The target was an Activator of Hsp90 ATPase 1 family protein from Rhodobacterales: MVDETHTGRLEIQRRYPHPVDRVFQAWTDAEHVKPWWGPADFTATQFENDFREGGAWRAVIVGPDGHSYGQSGRYTRIEANRLIAFTFRWDEDDAPDTEITVGFAPEGDRTLVTFRQSPFRDDESRTSHEAGWRECLDRLGARLGEGRR

The starting antibody Fv, numbered sequentially along each chain, was: VH: EVQLQESGPSLVKPSQTLSLTCSVTGDSSPYYVYSWIRKFPGNKLEYMGYIGYAGLTYYHPSLKSRISITRDTSKNQYYLQLNSVTTEDTATYYCARGLLEYWGQGTSVTVSS VL: DIVLTQSPATLSVTPGDSVSLSCRASQSVGNYLHWYQQKSHESPRLLIKYASQLMSGIPSRFSGSGSGTDFTLSINSVETEDFGMYFCQQSYTKIFTFGGGTKLEIK

Folding the sequences together gives this model.
């Protein structure tokens, strides 16, 4: 049933003023991911991953009201400096997993990131995830800027 | 400051669906959790369930077969539906935000033929 | 479900008395235990969160203590506005549960 919700997909692009290997590396190690993981005003209190194809990942994010949300999945493809694909689920939800792909393309000294996620069961879920990921990817950009000191 | 207010019918017949609306004004966000709680005659409180970030819901197991909590974030409204009501569903219904620090004023619902 | 047992069910006192209300959990809830006051025709008001943290705007005559399974709400020198129902609530599990309440009434 995955492709029956093709219109229920999201795509976000971001350009970061950093080389592709640095932008990619921000996704690989839990220590590097945790500080920027989640929407604005959320805090990732746990992030763990076995960064390899077939490896599991797991996170807990805490919202502005203190409510916690568990997330998990598995890496399905890893192409160094080009692509990370992984499954995503909310631990509290019965819905089927979605798949996320993160594409990395060098543009001179900069990197174009293309973030995709599908399939969503309905438009509210897609819209909520898109809003959250846009904020999350902005946090990634801010985090990358801190490291240039 | 956030304000919550429940609205809906005060009388519902057995076997019908109870539908309530929680309207939120002030400091509202789709990132907050909104819960429904009811108080039975005799002062017993029951947590019914919540809707949170990304539209995630969780329901009391005893209600799971007949409860639905939904929202319209463009209107800052949160909805409770309880199907197939009986007289045992007679209660005051509240909505609340977060870890229950903000409550609406409550709405009294009687289930009677 | 985690059962919260409150005692006594009713507590009759004179203003100026100091009182303690008990809440016992059927299993440990750590410090994820909260206290509410509900006066007639009002919604519940959060008094204390996480066993002992007094909410802003709540008089200092209220205090909470305990952890694990046994919790106490204390009111030093009860005032006339304190009469009403008091509930404990746990947030250790996703489905919150409430105690049966203690009615604090004038003697």
């Amino acid at each position: 049933m995955v492709d029956e919700t093709h219109t229920g997909r999201l795509e976000i692009q971001r350009r970061y003023p950093h080389p592709v290997d640095r932008v990619f590396q921000a996704w690989t190690d839990a220590e590097h991911v945790k500080p920027w993981w989640g929407p604005a005003d959320f805090t990732a209190t746990q992030f763990e991953n076995d960064f390899r194809e077939g490896g599991a990942w797991r996170a807990v994010i805490v919202g502005p009201d203190g409510h916690s949300y568990g997330q998990s999945g598995r890496y399905t493809r890893i192409e160094a400096n080009r692509l990370i694909a992984f499954t995503f689920r909310w631990d509290e939800d019965d819905a089927p997993d979605t798949e996320i792909t993160v594409g990395f393309a060098p543009e001179g000294d900069r990197t174009l990131v293309t973030f995709r996620q599908s399939p969503f069961r309905d438009d509210e879920s897609r819209t909520s995830h898109e809003a959250g990921w846009r904020e999350c990817l902005d946090r990634l950009g801010a985090r990358l800027g801190e490291g240039r000191r | 400051e956030v304000q919550l207010q429940e609205s809906g019918p005060s009388l519902v017949k057995p076997s019908q669906t109870l539908s309530l609306t929680c309207s939120v004004t002030g400091d509202s966000s789709p990132y907050y959790v909104y819960s429904w709680i009811r108080k039975f005659p005799g002062n017993k409180l029951e947590y019914m369930g919540y809707i949170g970030y990304a539209g995630l819901t969780y329901y009391h197991p005893s209600l799971k077969s007949r409860i639905s909590i939904t929202r319209d974030t463009s209107k800052n409204q949160y909805y409770l539906q309880l199907n197939s009501v009986t007289t045992e569903d007679t209660a005051t219904y509240y909505c609340a935000r977060g870890l229950l620090e903000y409550w609406g004023q409550g709405t009294s619902v009687t289930v009677s033929s | 479900d985690i059962v919260l047992t409150q005692s006594p069910a009713t507590l009759s006192v004179t203003p100026g008395d100091s009182v303690s209300l008990s809440c016992r959990a059927s299993q440990s809830v750590g410090n994820y235990l909260h206290w509410y006051q509900q006066k007639s025709h009002e919604s519940p008001r959060l008094l204390i969160k996480y066993a002992s943290q007094l909410m802003s705007g709540i008089p200092s005559r209220f205090s909470g203590s305990g952890s694990g399974t046994d919790f106490t709400l204390s009111i030093n020198s009860v005032e006339t506005e304190d009469f009403g129902m008091y509930f404990c609530q746990q947030s250790y599990t996703k489905i919150f549960t409430f105690g049966g309440g203690t009615k604090l009434e004038i003697k």

Nothing here was tested at the bench; all structures and effects on binding were model predictions.

## Mutant 1: VH G55S/T57R

Versus the starting design, VH G55S/T57R was predicted to bind better. In CDR-H2, G55 had only grazed the target's E124, whereas serine hydrogen-bonded to it. That bond may have outweighed the new arginine's proximity to the target's like-charged R121 and the loss of framework VH R71's hydrogen bond to target S128. This mutant became the working design.

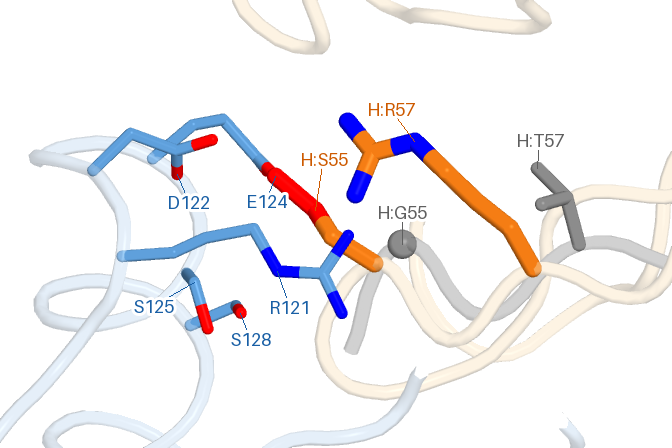
VH G55S/T57R near target R121, E124 and S128, with old side chains gray, new ones orange and target residues blue. The close-ups each come from a single predicted structure, whose polar contacts are dashed; only those that persist from model to model count as bonds in the text.

## Mutant 2: VH V33P/Y53H

The VH V33P/Y53H variant was a far weaker predicted binder than the working design. In CDR-H1, V33 had made a backbone hydrogen bond to target D65, and proline has no amide hydrogen to donate. In CDR-H2, Y53 had nestled against target P39, F42, Y69 and W90, a hydrophobic patch probably less suited to histidine. The mutant could not be placed reliably, leaving these explanations tentative.

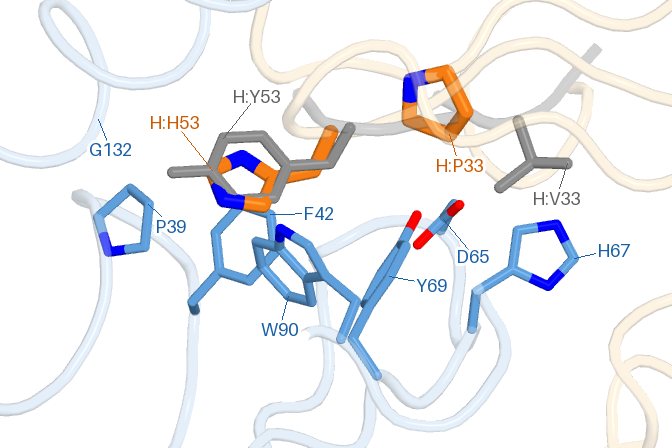
VH V33P/Y53H with target F42, D65, H67, Y69 and W90.

## Mutant 3: VH Y53N/L99S

From what the model said, VH Y53N/L99S likely diminished binding severely. Again, no trustworthy complex emerged. Since L99 in CDR-H3 had hardly reached target D65, the likelier cause was replacing the buttressing ring of Y53 with a small, polar amide.

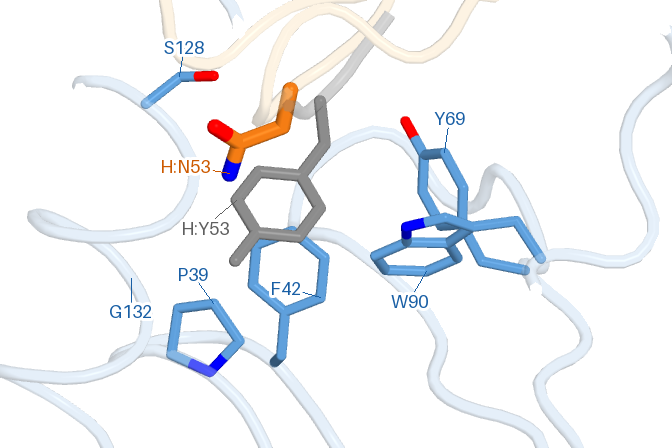
VH Y53N, laid onto the earlier design's pose, with target P39, F42, Y69 and W90.

## Mutant 4: VH Y31K/V33K

With VH Y31K/V33K in place, the working design was predicted to be outperformed. In CDR-H1, Y31 had hydrogen-bonded to target E135. Lysine formed a salt bridge there and a hydrogen bond to the backbone of target A40, while still lying against F42 and P64. VH K33 kept valine's contacts with target D65 and H67. Positive charge plausibly suited this acidic surface, and both lysines were carried forward.

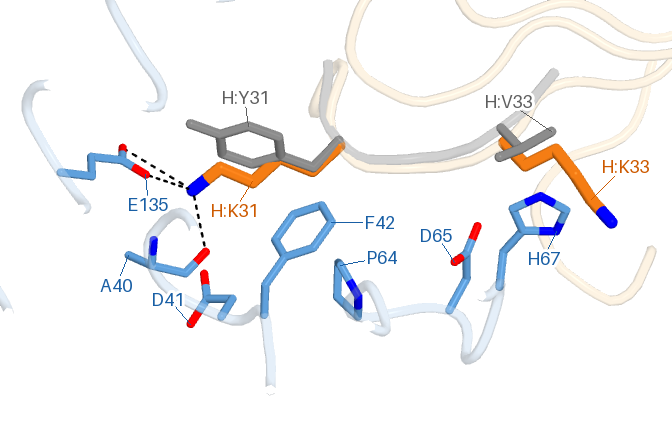
VH Y31K/V33K with target A40, F42, P64, D65, H67 and E135.

## Mutant 5: VH Y32W/Y53D

Versus the working design, VH Y32W/Y53D was predicted to bind far worse. Y32 in CDR-H1 had rested on target P64 and D65. Now the antibody sat differently, and neither new residue held a lasting contact. Aspartate was probably a poor match for the hydrophobic patch, and tryptophan may have been too bulky.

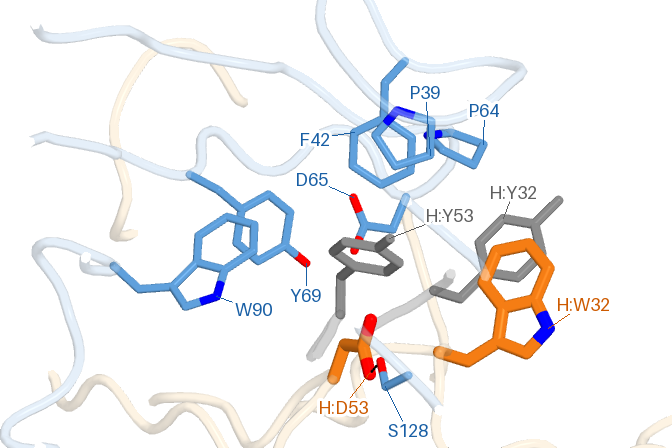
VH Y32W/Y53D with target F42, P64, D65, Y69 and W90.

## Mutant 6: VH Y32D/G98T

The VH Y32D/G98T variant was a weaker predicted binder than the working design. In CDR-H3, threonine gained packing and a hydrogen bond with target D65, which glycine had only skimmed. But VH D32 replaced tyrosine's packing with a negative charge beside that same aspartate, and VH Y50 lost its hydrogen bond to target H67. Those costs apparently prevailed.

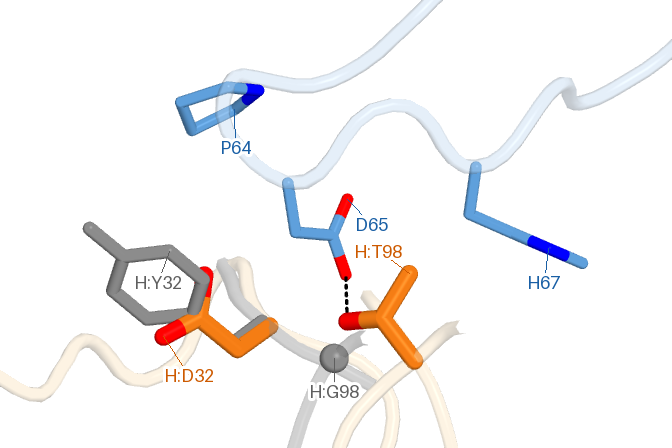
VH Y32D/G98T with target P64, D65 and H67.

## Mutant 7: VH K31Y/S55G

According to the model, VH K31Y/S55G likely weakened binding greatly. Restoring these starting residues removed the salt bridge to target E135 and the hydrogen bonds to A40 and E124. Tyrosine's renewed packing on target P39 and hydrogen bond to E135 seemed insufficient compensation.

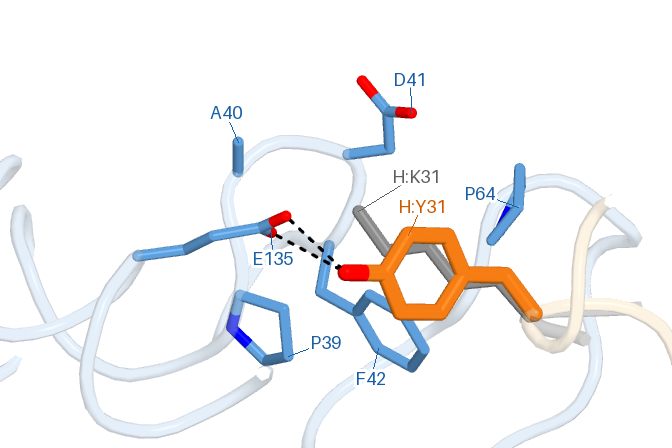
VH K31Y with target P39, A40, F42, P64 and E135.

## Mutant 8: VH K31Y/Y53F

Had VH K31Y/Y53F gone ahead, the working design would have remained the better predicted binder. Phenylalanine kept tyrosine's packing and its backbone hydrogen bond to target Y69, so suspicion fell on the missing salt bridge to E135. However, VH A54 also slipped off target W90, and VL K94 stopped packing against target E92.

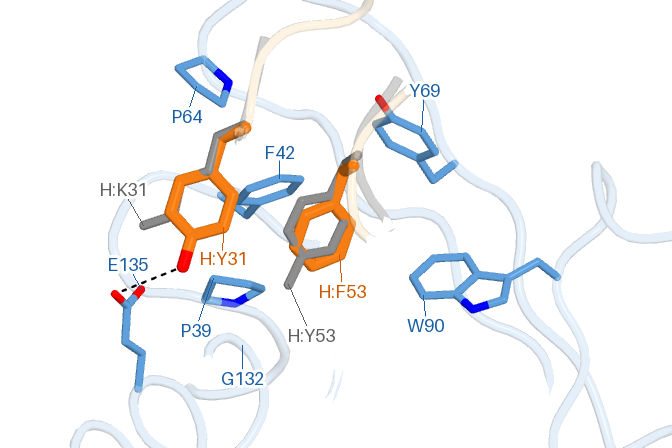
VH K31Y/Y53F with target P39, F42, Y69, W90 and E135.

## Mutant 9: VH Y32N/Y53L

Against the working design, VH Y32N/Y53L was expected to bind far worse. Leucine reached the same target residues as Y53, and neighbouring CDR-H2 residues gained contacts with target S128 and H129. Yet asparagine let go of target P64 and D65, and VH K31 left P64 too. A loosened CDR-H1 could explain the drop, although leucine may also have fitted less well than a ring.

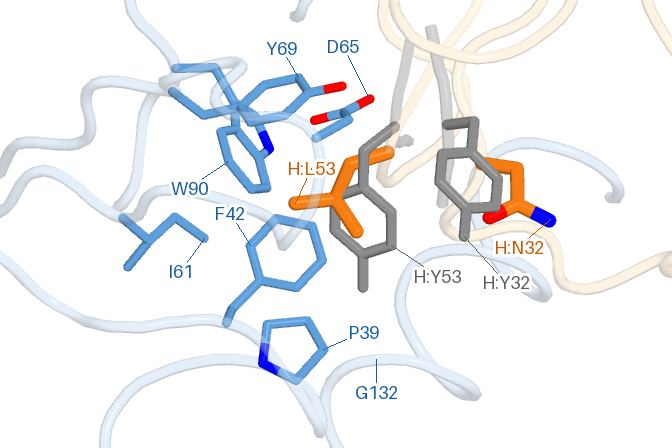
VH Y32N/Y53L with target P39, F42, D65, Y69 and W90.

## Mutant 10: VH K31W/K33R

The VH K31W/K33R variant was a much weaker predicted binder than the working design. Tryptophan extended the packing to target A131 and G132 but gave up lysine's bonds to A40 and E135. Arginine added a hydrogen bond to target H67, which CDR-H3 also reached, while VH Y50 lost H67 and VH Y53 lost its backbone bond to Y69. The new contacts apparently could not replace the old.

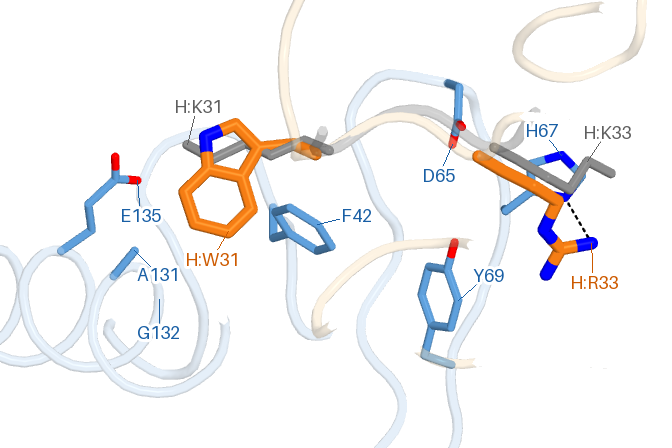
VH K31W/K33R with target F42, D65, H67, A131, G132 and E135.

## Mutant 11: VH R57L/VL K94R

From what the model said, VH R57L/VL K94R likely had little effect on binding. At VH 57, both side chains merely brushed target E92. In CDR-L3, arginine kept lysine's packing against E92 without the salt bridge, suggesting that this bridge contributed little. The working design stayed unchanged.

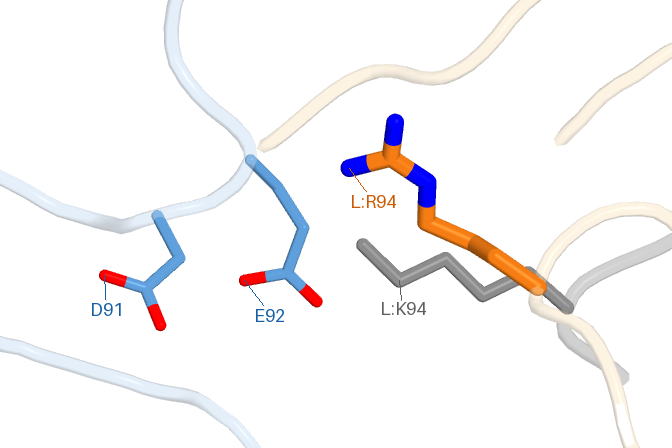
VL K94R with target D91 and E92.

## Mutant 12: VH S55A/L99M

With VH S55A/L99M in place, the working design was predicted to be surpassed. Alanine packed against target E124 instead of hydrogen-bonding to it, and VH R57 now formed a salt bridge with that glutamate, perhaps a better partnership. Methionine lightly touched target D65, G66 and H67, where leucine had held no stable contact. VL K94 lost its bridge to target E92. Both mutations joined the working design.

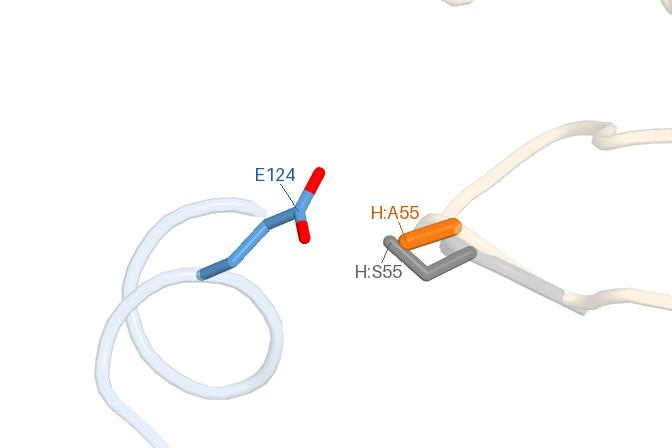
VH S55A with target E124.

## Mutant 13: VH K31Y/R57N

Versus the working design, VH K31Y/R57N was predicted to bind far worse. Tyrosine offered target E135 only a hydrogen bond, and asparagine abandoned E124, just skimming E92. Losing the salt bridges at both positions probably outweighed a new one between VH K64 and target D94.

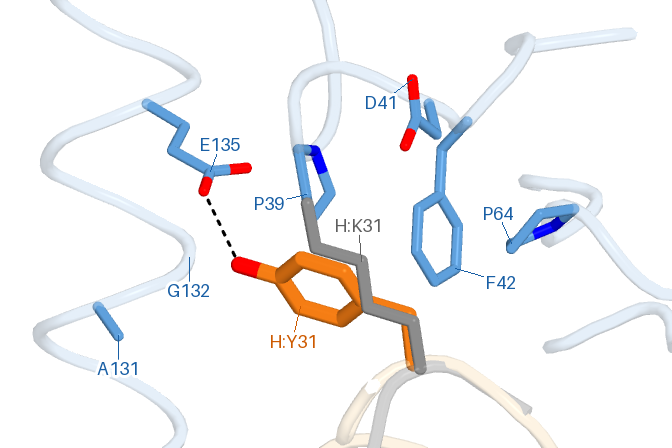
VH K31Y with target P39, F42, P64 and E135.

## Mutant 14: VH Y32R/Y53N

The VH Y32R/Y53N variant was a far weaker predicted binder than the working design. Arginine scarcely met target P64 and D65, while asparagine kept F42 and Y69 but lost P39 and W90. VH K31 gained a salt bridge to target D41, but that seemingly could not offset the missing aromatic packing.

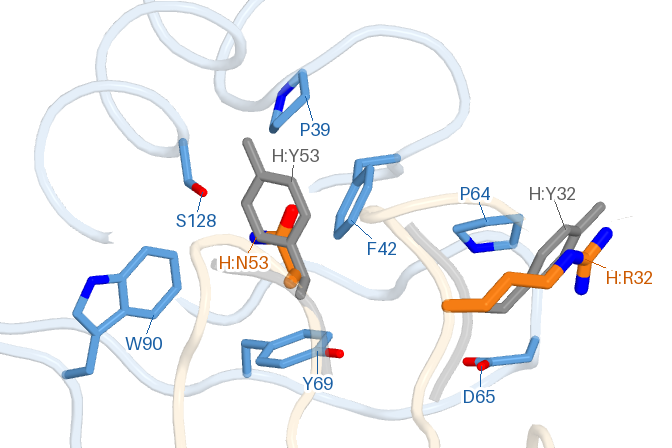
VH Y32R/Y53N with target P39, F42, P64, D65, Y69 and W90.

## The final design

Mutant 12 was the best overall, carrying VH Y31K/V33K/G55A/T57R/L99M. It had a confidently modelled interface and was predicted to bind far better than the start.

Its sequence was: VH: EVQLQESGPSLVKPSQTLSLTCSVTGDSSPKYKYSWIRKFPGNKLEYMGYIGYAALRYYHPSLKSRISITRDTSKNQYYLQLNSVTTEDTATYYCARGMLEYWGQGTSVTVSS VL: DIVLTQSPATLSVTPGDSVSLSCRASQSVGNYLHWYQQKSHESPRLLIKYASQLMSGIPSRFSGSGSGTDFTLSINSVETEDFGMYFCQQSYTKIFTFGGGTKLEIK

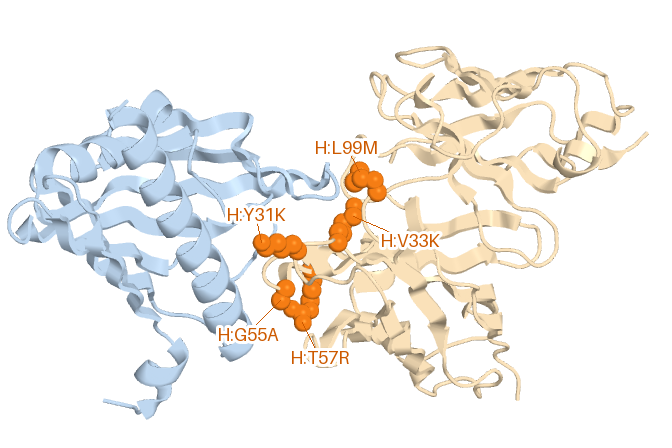
The final complex, with the target pale blue, the binder pale orange and side chains that differ from the start as orange spheres.

## What this target wanted

Mutations always came in pairs, so individual preferences remained inferences. The predictions favored an interface carried by CDR-H1 and CDR-H2, with tyrosine at VH 53 against target P39, F42, Y69 and W90, and tyrosine at VH 32 against P64 and D65. VH Y50 held target H67, while VH A54 and L56 covered W90.

Around that core, they favored positive charge: lysine at VH 31 for target E135, lysine at VH 33 near D65 and H67, and arginine at VH 57, beside alanine at 55, joining VH R71 at E124. VL 94 appeared to tolerate lysine or arginine.

They argued against small polar or acidic replacements for VH Y32 and Y53, proline at VH 33, and trading VH K31 for an aromatic ring.